# An antibody against a Rubrobacter SCP2 domain

A methionine, greasy and flexible, sat on a helix at the heart of this site, with a serine beside it and an arginine on the following strand. The target was the SCP2 sterol-binding domain-containing protein of Rubrobacter taiwanensis, and the binder was an antibody Fv.

Target sequence: MKTDNVSRYKPGTGGSVSRYGSAAEYFDHISRNLDPERARGIKGTYLFDISGAGKWTADFRDGEVTIEEGETKEPECTIMAGEEDWLRLVSGELDPMSATMSGKLRMKGDMSKAMQLQKIL

Starting antibody: VH: QVQLLQSGAELVRPGSSVKISCKASGYTFTDLAMHWVKQRPGQGLEWIGQINPDVGEPHYNGNFRDKATLTADKSSSTAYMHLSSLTSEDSAVYFCARGHDKYPQYAYWGQGTLVTVSA VL: DIQMTQSPASLSVSVGETVTITCRASENIGKYLIWYQQKQGKSPQLLVYAVSNLADGVPSRFSGSGSGTQYSLKINSLQSEDFGSYYCQHPSFYNSTFGAGTKLEIK

The two are predicted to dock like this:
Amino acid sequence: MKTDNVSRYKPGTGGSVSRYGSAAEYFDHISRNLDPERARGIKGTYLFDISGAGKWTADFRDGEVTIEEGETKEPECTIMAGEEDWLRLVSGELDPMSATMSGKLRMKGDMSKAMQLQKIL
Amino acid sequence: QVQLLQSGAELVRPGSSVKISCKASGYTFTDLAMHWVKQRPGQGLEWIGQINPDVGEPHYNGNFRDKATLTADKSSSTAYMHLSSLTSEDSAVYFCARGHDKYPQYAYWGQGTLVTVSA
Amino acid sequence: DIQMTQSPASLSVSVGETVTITCRASENIGKYLIWYQQKQGKSPQLLVYAVSNLADGVPSRFSGSGSGTQYSLKINSLQSEDFGSYYCQHPSFYNSTFGAGTKLEIK
């Protein structure tokens, strides 16, 4: 998930890319720092199942989000990726559509919810 | 070099089924999803679905969910598509195509498998 | 679902002419527009990706352009090997949509 208020991933030039150190770090940061304008129009309960890292349940409420570690609610949409691929996605190193076409980013459940997430990837 | 080699042409009767193979070489088979595309004679391209060969998880175009079953065999680096309850509408060339790790594109295609459904 | 309207359906042209093929999306698709060439009896071949990037080995007489909902493939100074069919493609998270195709024939 890519955010406009996370500046540490943008200066990845010259063969080096700044990004989060772990999926846990990413979800902790987003829980406090999600740009409400980028999250506008995103509603519902999502499960992020990050292989090699863990699971996070996110409740989006049109510009706001609450994130809990683990599967704490029945999700409407599940997003699945390996941790390294997830970190590349949220840093902008990996294009979301390329990730989907290559099978690195997988989604199930309500596909309209999956499409809403494009706003923050 | 990356190569996708498909099984040969099939002539089959209505109501039967067929299984088409796509053997991949020149890359690590489990790294990238395999896609399938239909082309009826003289017509355009229609996406059928994809399979992640690492986990064996398919995703389908809704129009094909009751027609096609996608599987993958890691040990032989081969993707399969099973087509069931065949009708004349299923007569087509079927292509496999590989996803790309950086760009949303199909740079590599199999040679195609002609399926002819005839009474 | 996003609809891709490709035009024209066919063209009869002579070697040396300039050809433009268009693809219109039902909504903004950004950079997610790809072009393929398919010669008679062959598999499709990647021509242009991300709107304007030529695939390896594609001659510079081909160019892609566009944004929003309107996209074009241009062939300058058409050569005999350019005849065949052309398809645009838009991938999405849960589907992939091709235009209906443009058949390019010798006049």
């Amino acid at each position: 998930m890519k955010t406009d208020n996370v500046s540490r991933y943008k200066p990845g030039t010259g063969g080096s890319v700044s990004r989060y150190g772990s999926a846990a770090e990413y979800f902790d940061h987003i829980s406090r720092n999600l740009d409400p304008e980028r999250a506008r129009g995103i509603k519902g309960t999502y499960l992020f199942d990050i292989s090699g890292a863990g699971k996070w349940t996110a409740d989006f409420r049109d510009g706001e989000v609450t994130i809990e570690e683990g599967e704490t609610k029945e999700p409407e949409c599940t997003i699945m990726a390996g941790e390294e691929d997830w970190l590349r996605l949220v840093s902008g190193e990996l294009d979301p559509m390329s990730a989907t076409m290559s099978g690195k980013l997988r989604m199930k459940g309500d596909m309209s919810k999956a499409m809403q997430l494009q706003k923050i990837l | 070099q990356v190569q996708l080699l498909q099984s040969g042409a099939e002539l089959v009767r209505p109501g039967s089924s067929v299984k088409i193979s796509c053997k991949a070489s020149g890359y690590t088979f489990t790294d990238l999803a395999m896609h399938w595309v239909k082309q009826r004679p003289g017509q355009g391209l229609e996406w059928i679905g994809q399979i992640n060969p690492d986990v064996g998880e398919p995703h389908y175009n809704g129009n094909f969910r009751d027609k096609a079953t996608l599987t993958a065999d890691k040990s032989s680096s081969t993707a399969y598509m099973h087509l069931s309850s065949l009708t004349s509408e299923d007569s087509a060339v079927y292509f496999c195509a590989r996803g790309h790790d950086k760009y949303p594109q199909y740079a590599y295609w199999g040679q195609g498998t002609l399926v002819t459904v005839s009474a | 679902d996003i609809q891709m309207t490709q035009s024209p359906a066919s063209l009869s042209v002579s070697v040396g002419e300039t050809v433009t093929i268009t693809c219109r999306a039902s909504e903004n698709i950004g950079k997610y527009l790809i072009w393929y060439q398919q010669k008679q009896g062959k598999s499709p071949q990647l021509l242009v990706y991300a709107v304007s990037n030529l695939a390896d080995g594609v001659p510079s007489r081909f160019s892609g352009s566009g944004s929003g909902t309107q996209y074009s493939l241009k062939i300058n100074s058409l050569q005999s090997e350019d005849f065949g069919s052309y398809y645009c493609q838009h991938p999405s998270f849960y589907n992939s949509t091709f235009g209906a195709g443009t058949k390019l024939e010798i006049k």

Every structure and outcome here came from building and evaluating computer models, not from measurement. Numbering runs sequentially along each chain. Antibody residues are marked heavy or light, and unmarked ones belong to the target. Each step was compared with the template, the best design up to then.

## The heavy chain around target M101 and S102

We began with heavy L32F, which was predicted to bind more tightly and became the template. The leucine had only grazed S102, whereas the ring rested against it. Across the interface, light Y94 traded M115 for T100 and M107, hydrogen-bonding to the M107 backbone, so the benefit may have been partly indirect.

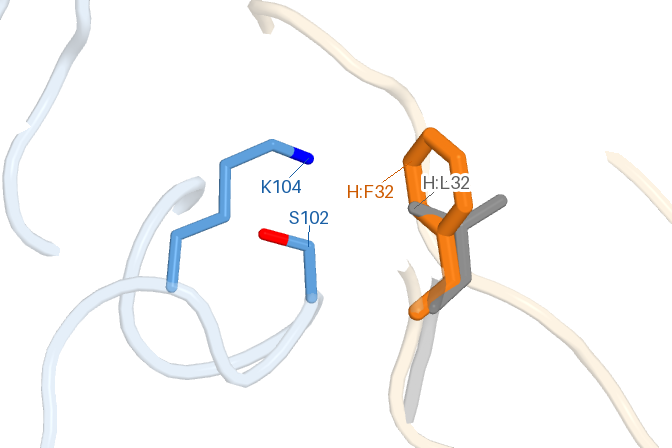
Heavy L32F near target S102 and K104, with the old side chain gray, the new one orange and target residues blue. Dashes in these pictures mark polar contacts in a single prediction; the discussion ignores those that don't recur across predictions.

Heavy A33N also gave tighter predicted binding and was carried forward. Like alanine, asparagine lay against S102 and made a backbone-to-backbone hydrogen bond with it. Heavy N52 lost its bond to G103, and light P91 eased off M101, so the contacts did not explain the gain.

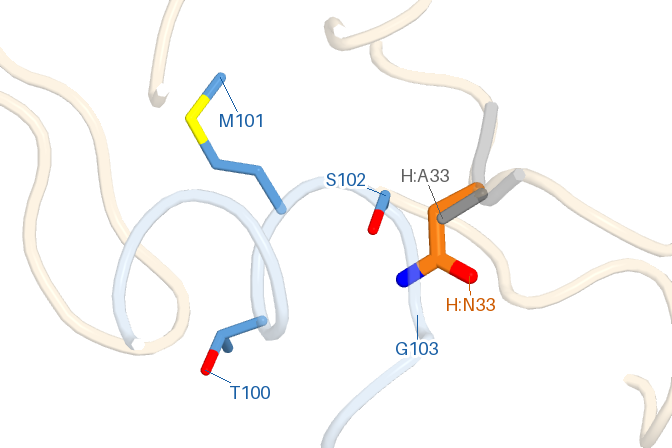
Heavy A33N beside target T100, M101, S102 and G103.

With heavy N33V + heavy K102R, the antibody was predicted to bind far more weakly, and the template stood. Valine kept the S102 contacts and added M101, while arginine preserved the backbone bond to S98. Nothing there accounted for the drop, and neither replacement could be blamed alone.

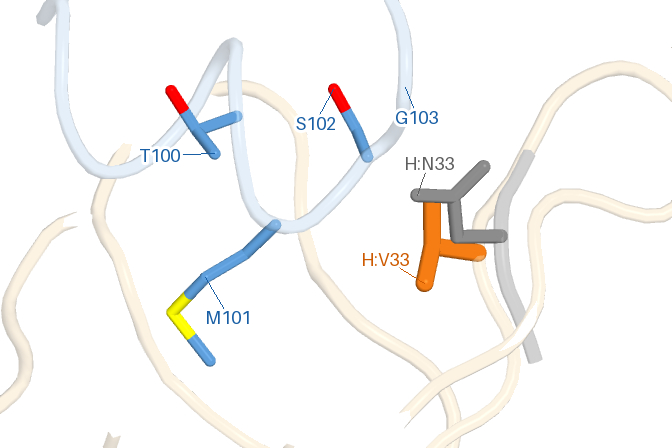
Heavy N33V beside target T100, M101, S102 and G103.

Next came heavy V55I + heavy Q105Y + light P91V, predicted to bind more tightly and adopted together. The longer isoleucine reached the R106 side chain, which valine had merely brushed. Heavy Y105 stayed at the fringe of M101, as did light V91 with M97 and M101. Meanwhile, heavy N33 gained hydrogen bonds to the T100 and M101 backbone. Better seating was a plausible cause, though no single replacement could claim it.

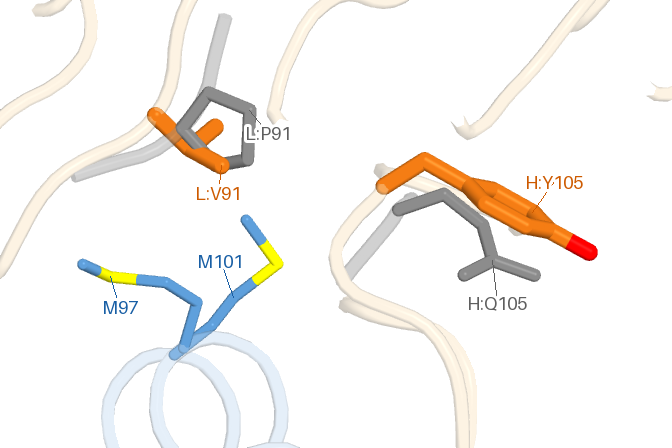
Light P91V and heavy Q105Y with target M97 and M101.

Heavy D31S left predicted binding about the same and was not kept. Both side chains only skimmed S102 and K104, suggesting that the charge mattered little here. A new salt bridge between heavy D101 and R88 brought no evident benefit.

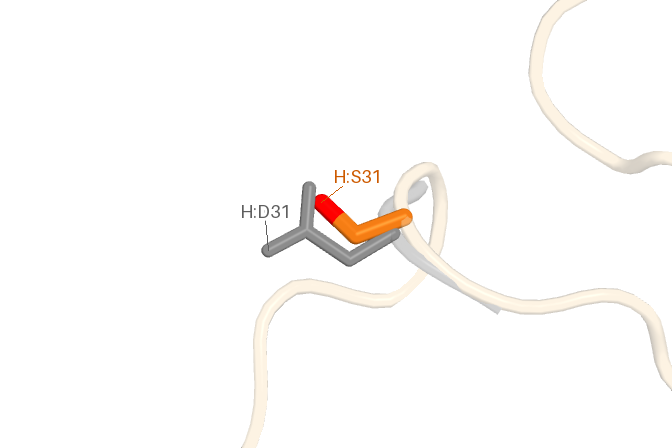
Heavy D31S, with no target residue close enough to be drawn.

Heavy D101F + heavy Y106F likewise made little predicted difference, so the template stayed. Heavy position 101 remained on the outskirts of L94, S98 and K104. Heavy F106 covered M101 as the tyrosine had, implying that this contact relied on the ring rather than the hydroxyl.

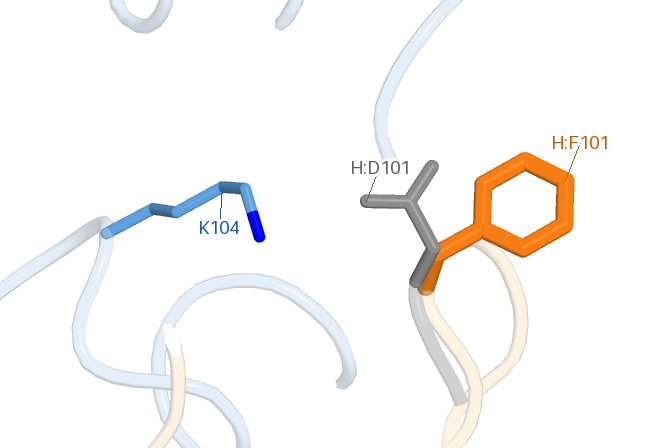
Heavy D101F near target K104.

The step to heavy D31Y + heavy F32Y + heavy N33Y was predicted to bind far more weakly and was discarded. Heavy Y31 remained peripheral, and heavy Y32 still met S102. Heavy Y33 gave up asparagine's bonds to T100 and M101 and leaned on G103 and R106. That arginine lost both heavy I55 and its salt bridge to heavy E57, perhaps because the bulky ring intruded.

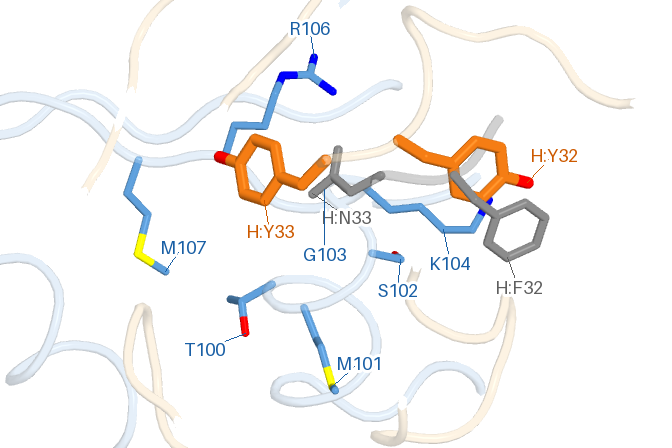
Heavy N33Y and heavy F32Y with the target stretch from T100 to M107.

## Light CDR3 and the hydrophobic patch

Light Y94P weakened predicted binding and was set aside. Tyrosine had lain across T100, M107 and M111 and hydrogen-bonded to the M107 backbone. Proline, short and without a hydroxyl, made no lasting contact. Light F93 shifted toward M111, leaving P96 and M97, and new heavy-chain bonds to R88 and D95 apparently could not compensate.

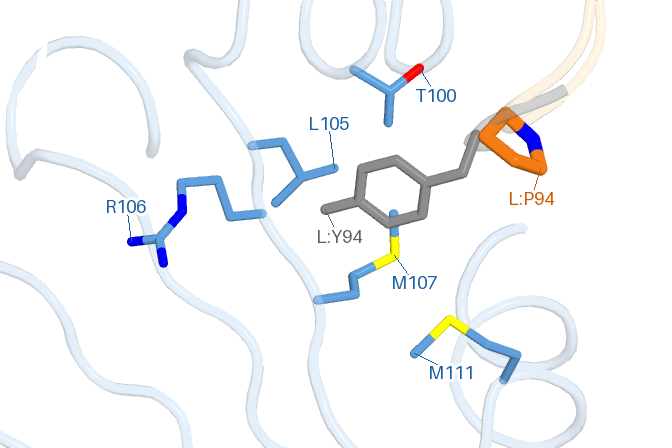
Light Y94P with target T100, L105, R106, M107 and M111.

Light F93L + light Y94F was predicted to bind much more weakly, leaving the template in place. Leucine held M97, T100, M115 and Q118 but fell short of P96, M107 and A114. The new phenylalanine still found methionines but could not make tyrosine's hydrogen bond. The heavy E57 salt bridge also disappeared, so the cost probably had several sources.

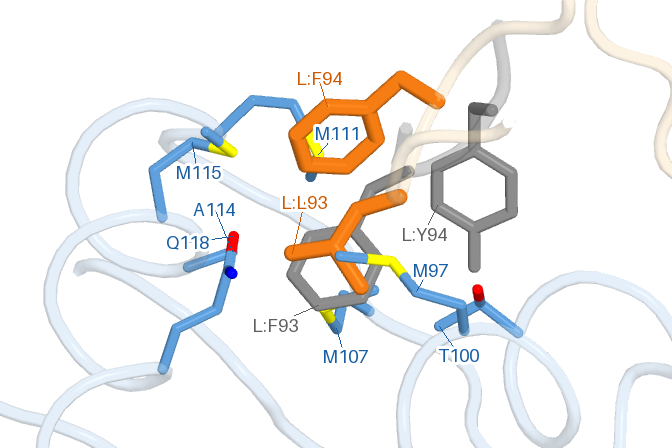
Light F93L and light Y94F among target M97, T100, M107, M111, A114, M115 and Q118.

## Heavy CDR1 beside target S102

Predicted binding held roughly level with heavy F32S, which was not retained. Serine scarcely reached S102, and heavy N33 lost its bond to M101. Despite the opening step, then, a ring seemed dispensable at this position in the current template.

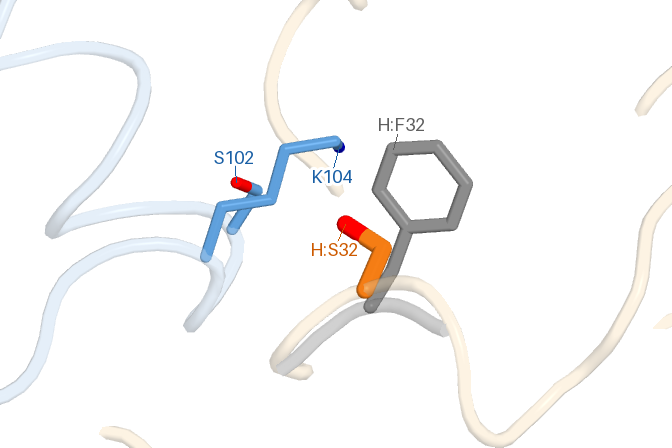
Heavy F32S near target S102 and K104.

Heavy F32W + heavy N33D + heavy Y105H was also predicted to bind about as well as the template, and went no further. Tryptophan sat against S102, and histidine remained marginal to M101. Aspartate kept the S102 contacts but lost asparagine's bonds to the T100 and M101 backbone. Heavy Q50 picked up T100, possibly offsetting that loss.

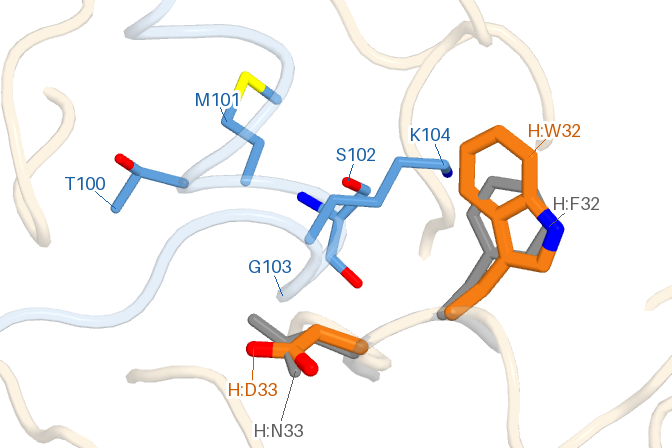
Heavy N33D and heavy F32W beside target T100 through K104.

## Both CDR3 loops along the target helices

Heavy G99I + light S92M was predicted to bind more tightly and became the template. Where glycine had hardly met M101, isoleucine nestled against S98, M101 and S102. Where serine had just brushed M97, methionine engaged both M97 and Q118. Heavy N33 lost its bonds to T100 and M101, and heavy Y103 its bond to S98. The added nonpolar contact presumably outweighed those losses, although the pair's contributions were not separated.

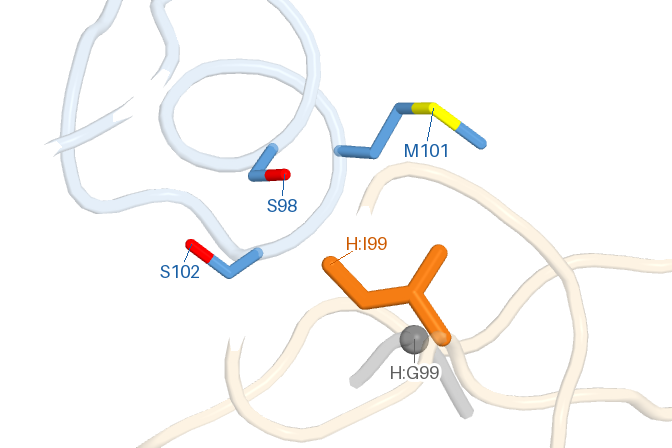
Heavy G99I against target S98, M101 and S102.

Heavy I99L, in turn, was predicted to bind more weakly, so isoleucine stayed. Leucine retained S98 and M101 but missed S102, and both light-chain aromatics at 93 and 94 slipped off T100. New heavy-chain contacts with K104 and S98 did not make up for it. Since the side chains are isomers, shape was the likely issue: isoleucine branches closer to the backbone.

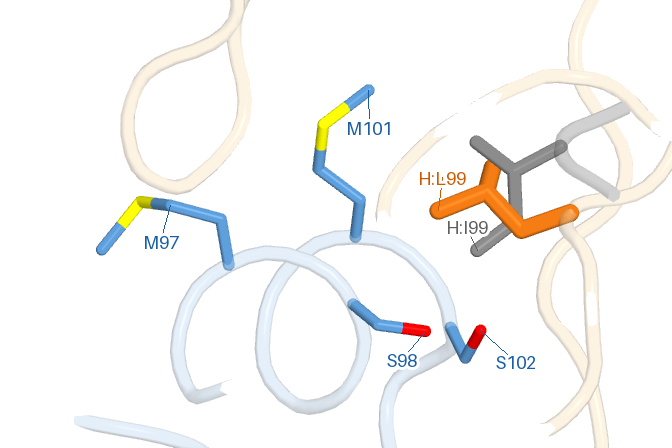
Heavy I99L with target M97, S98, M101 and S102.

Weaker binding was also predicted for light M92W + light F93S, which was dropped. Tryptophan touched Q118 and formed a backbone hydrogen bond to it, but let go of M97. Serine all but vacated the broad patch that phenylalanine had covered, and light Y94 lost its M107 bond. Uncovering that greasy surface was a likely cost.

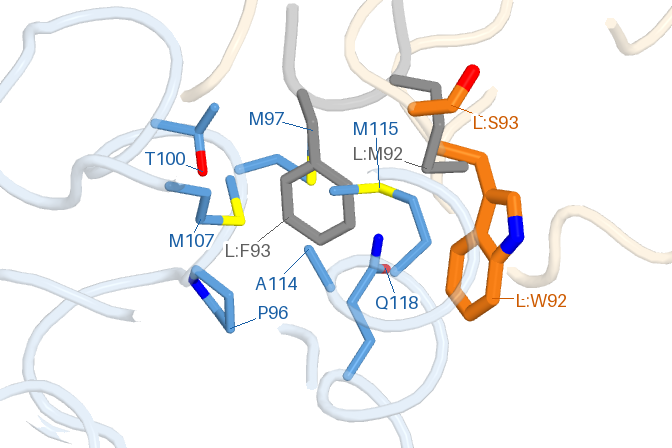
Light F93S and light M92W with target P96, M97, T100, M107, A114, M115 and Q118.

Heavy N33P + heavy I99F + light F93I was predicted to bind far more weakly and was rejected. Proline, lacking a backbone NH, lost the hydrogen bond to S102. Heavy F99 touched only M101, and light I93 no longer reached P96, M107 or Q118. Heavy H35 also left M101, and heavy E57 left R106, so the damage could not be assigned to one replacement.

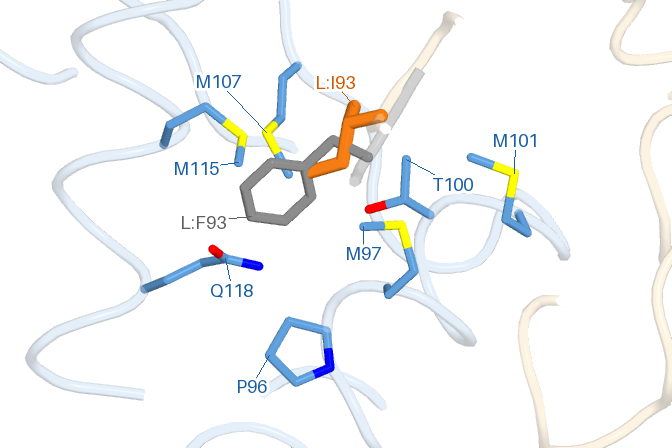
Light F93I with target P96, M97, T100, M101, M107, M115 and Q118.

## What this surface asked of a binder

The best design carried heavy L32F + A33N + V55I + G99I + Q105Y and light P91V + S92M. Its interface was modelled with confidence, and it was predicted to bind far more tightly than the starting antibody.

Final antibody: VH: QVQLLQSGAELVRPGSSVKISCKASGYTFTDFNMHWVKQRPGQGLEWIGQINPDIGEPHYNGNFRDKATLTADKSSSTAYMHLSSLTSEDSAVYFCARIHDKYPYYAYWGQGTLVTVSA VL: DIQMTQSPASLSVSVGETVTITCRASENIGKYLIWYQQKQGKSPQLLVYAVSNLADGVPSRFSGSGSGTQYSLKINSLQSEDFGSYYCQHVMFYNSTFGAGTKLEIK

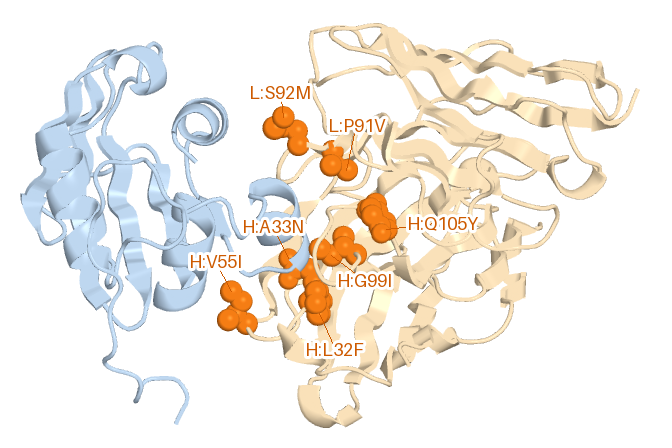
The final complex, with the target pale blue, the antibody pale orange and side chains that differ from the start as orange spheres.

The predictions favored well-fitted nonpolar cover for the target's methionines. Around M101, that meant isoleucine at heavy 99 and a ring at heavy 106, with heavy H35 bonding to the backbone. Across M97, M107, M111 and M115, it meant light F93 and Y94, the latter adding a hydrogen bond, with light M92 alongside.

At the polar edge, the favored design had a compact asparagine at heavy 33, its backbone bonded to S102, and heavy I55 and acidic E57 against R106. Heavy K102 bonded to S98 through its backbone, and light Y32 bonded to D95. Heavy 31, 32, 101 and 105 appeared more forgiving.

The predictions argued against leucine at heavy 99 and proline at light 94. Less directly, since these came in combinations, they also disfavored shrinking light F93, placing valine, tyrosine or proline at heavy 33, and disturbing the salt bridge to R106.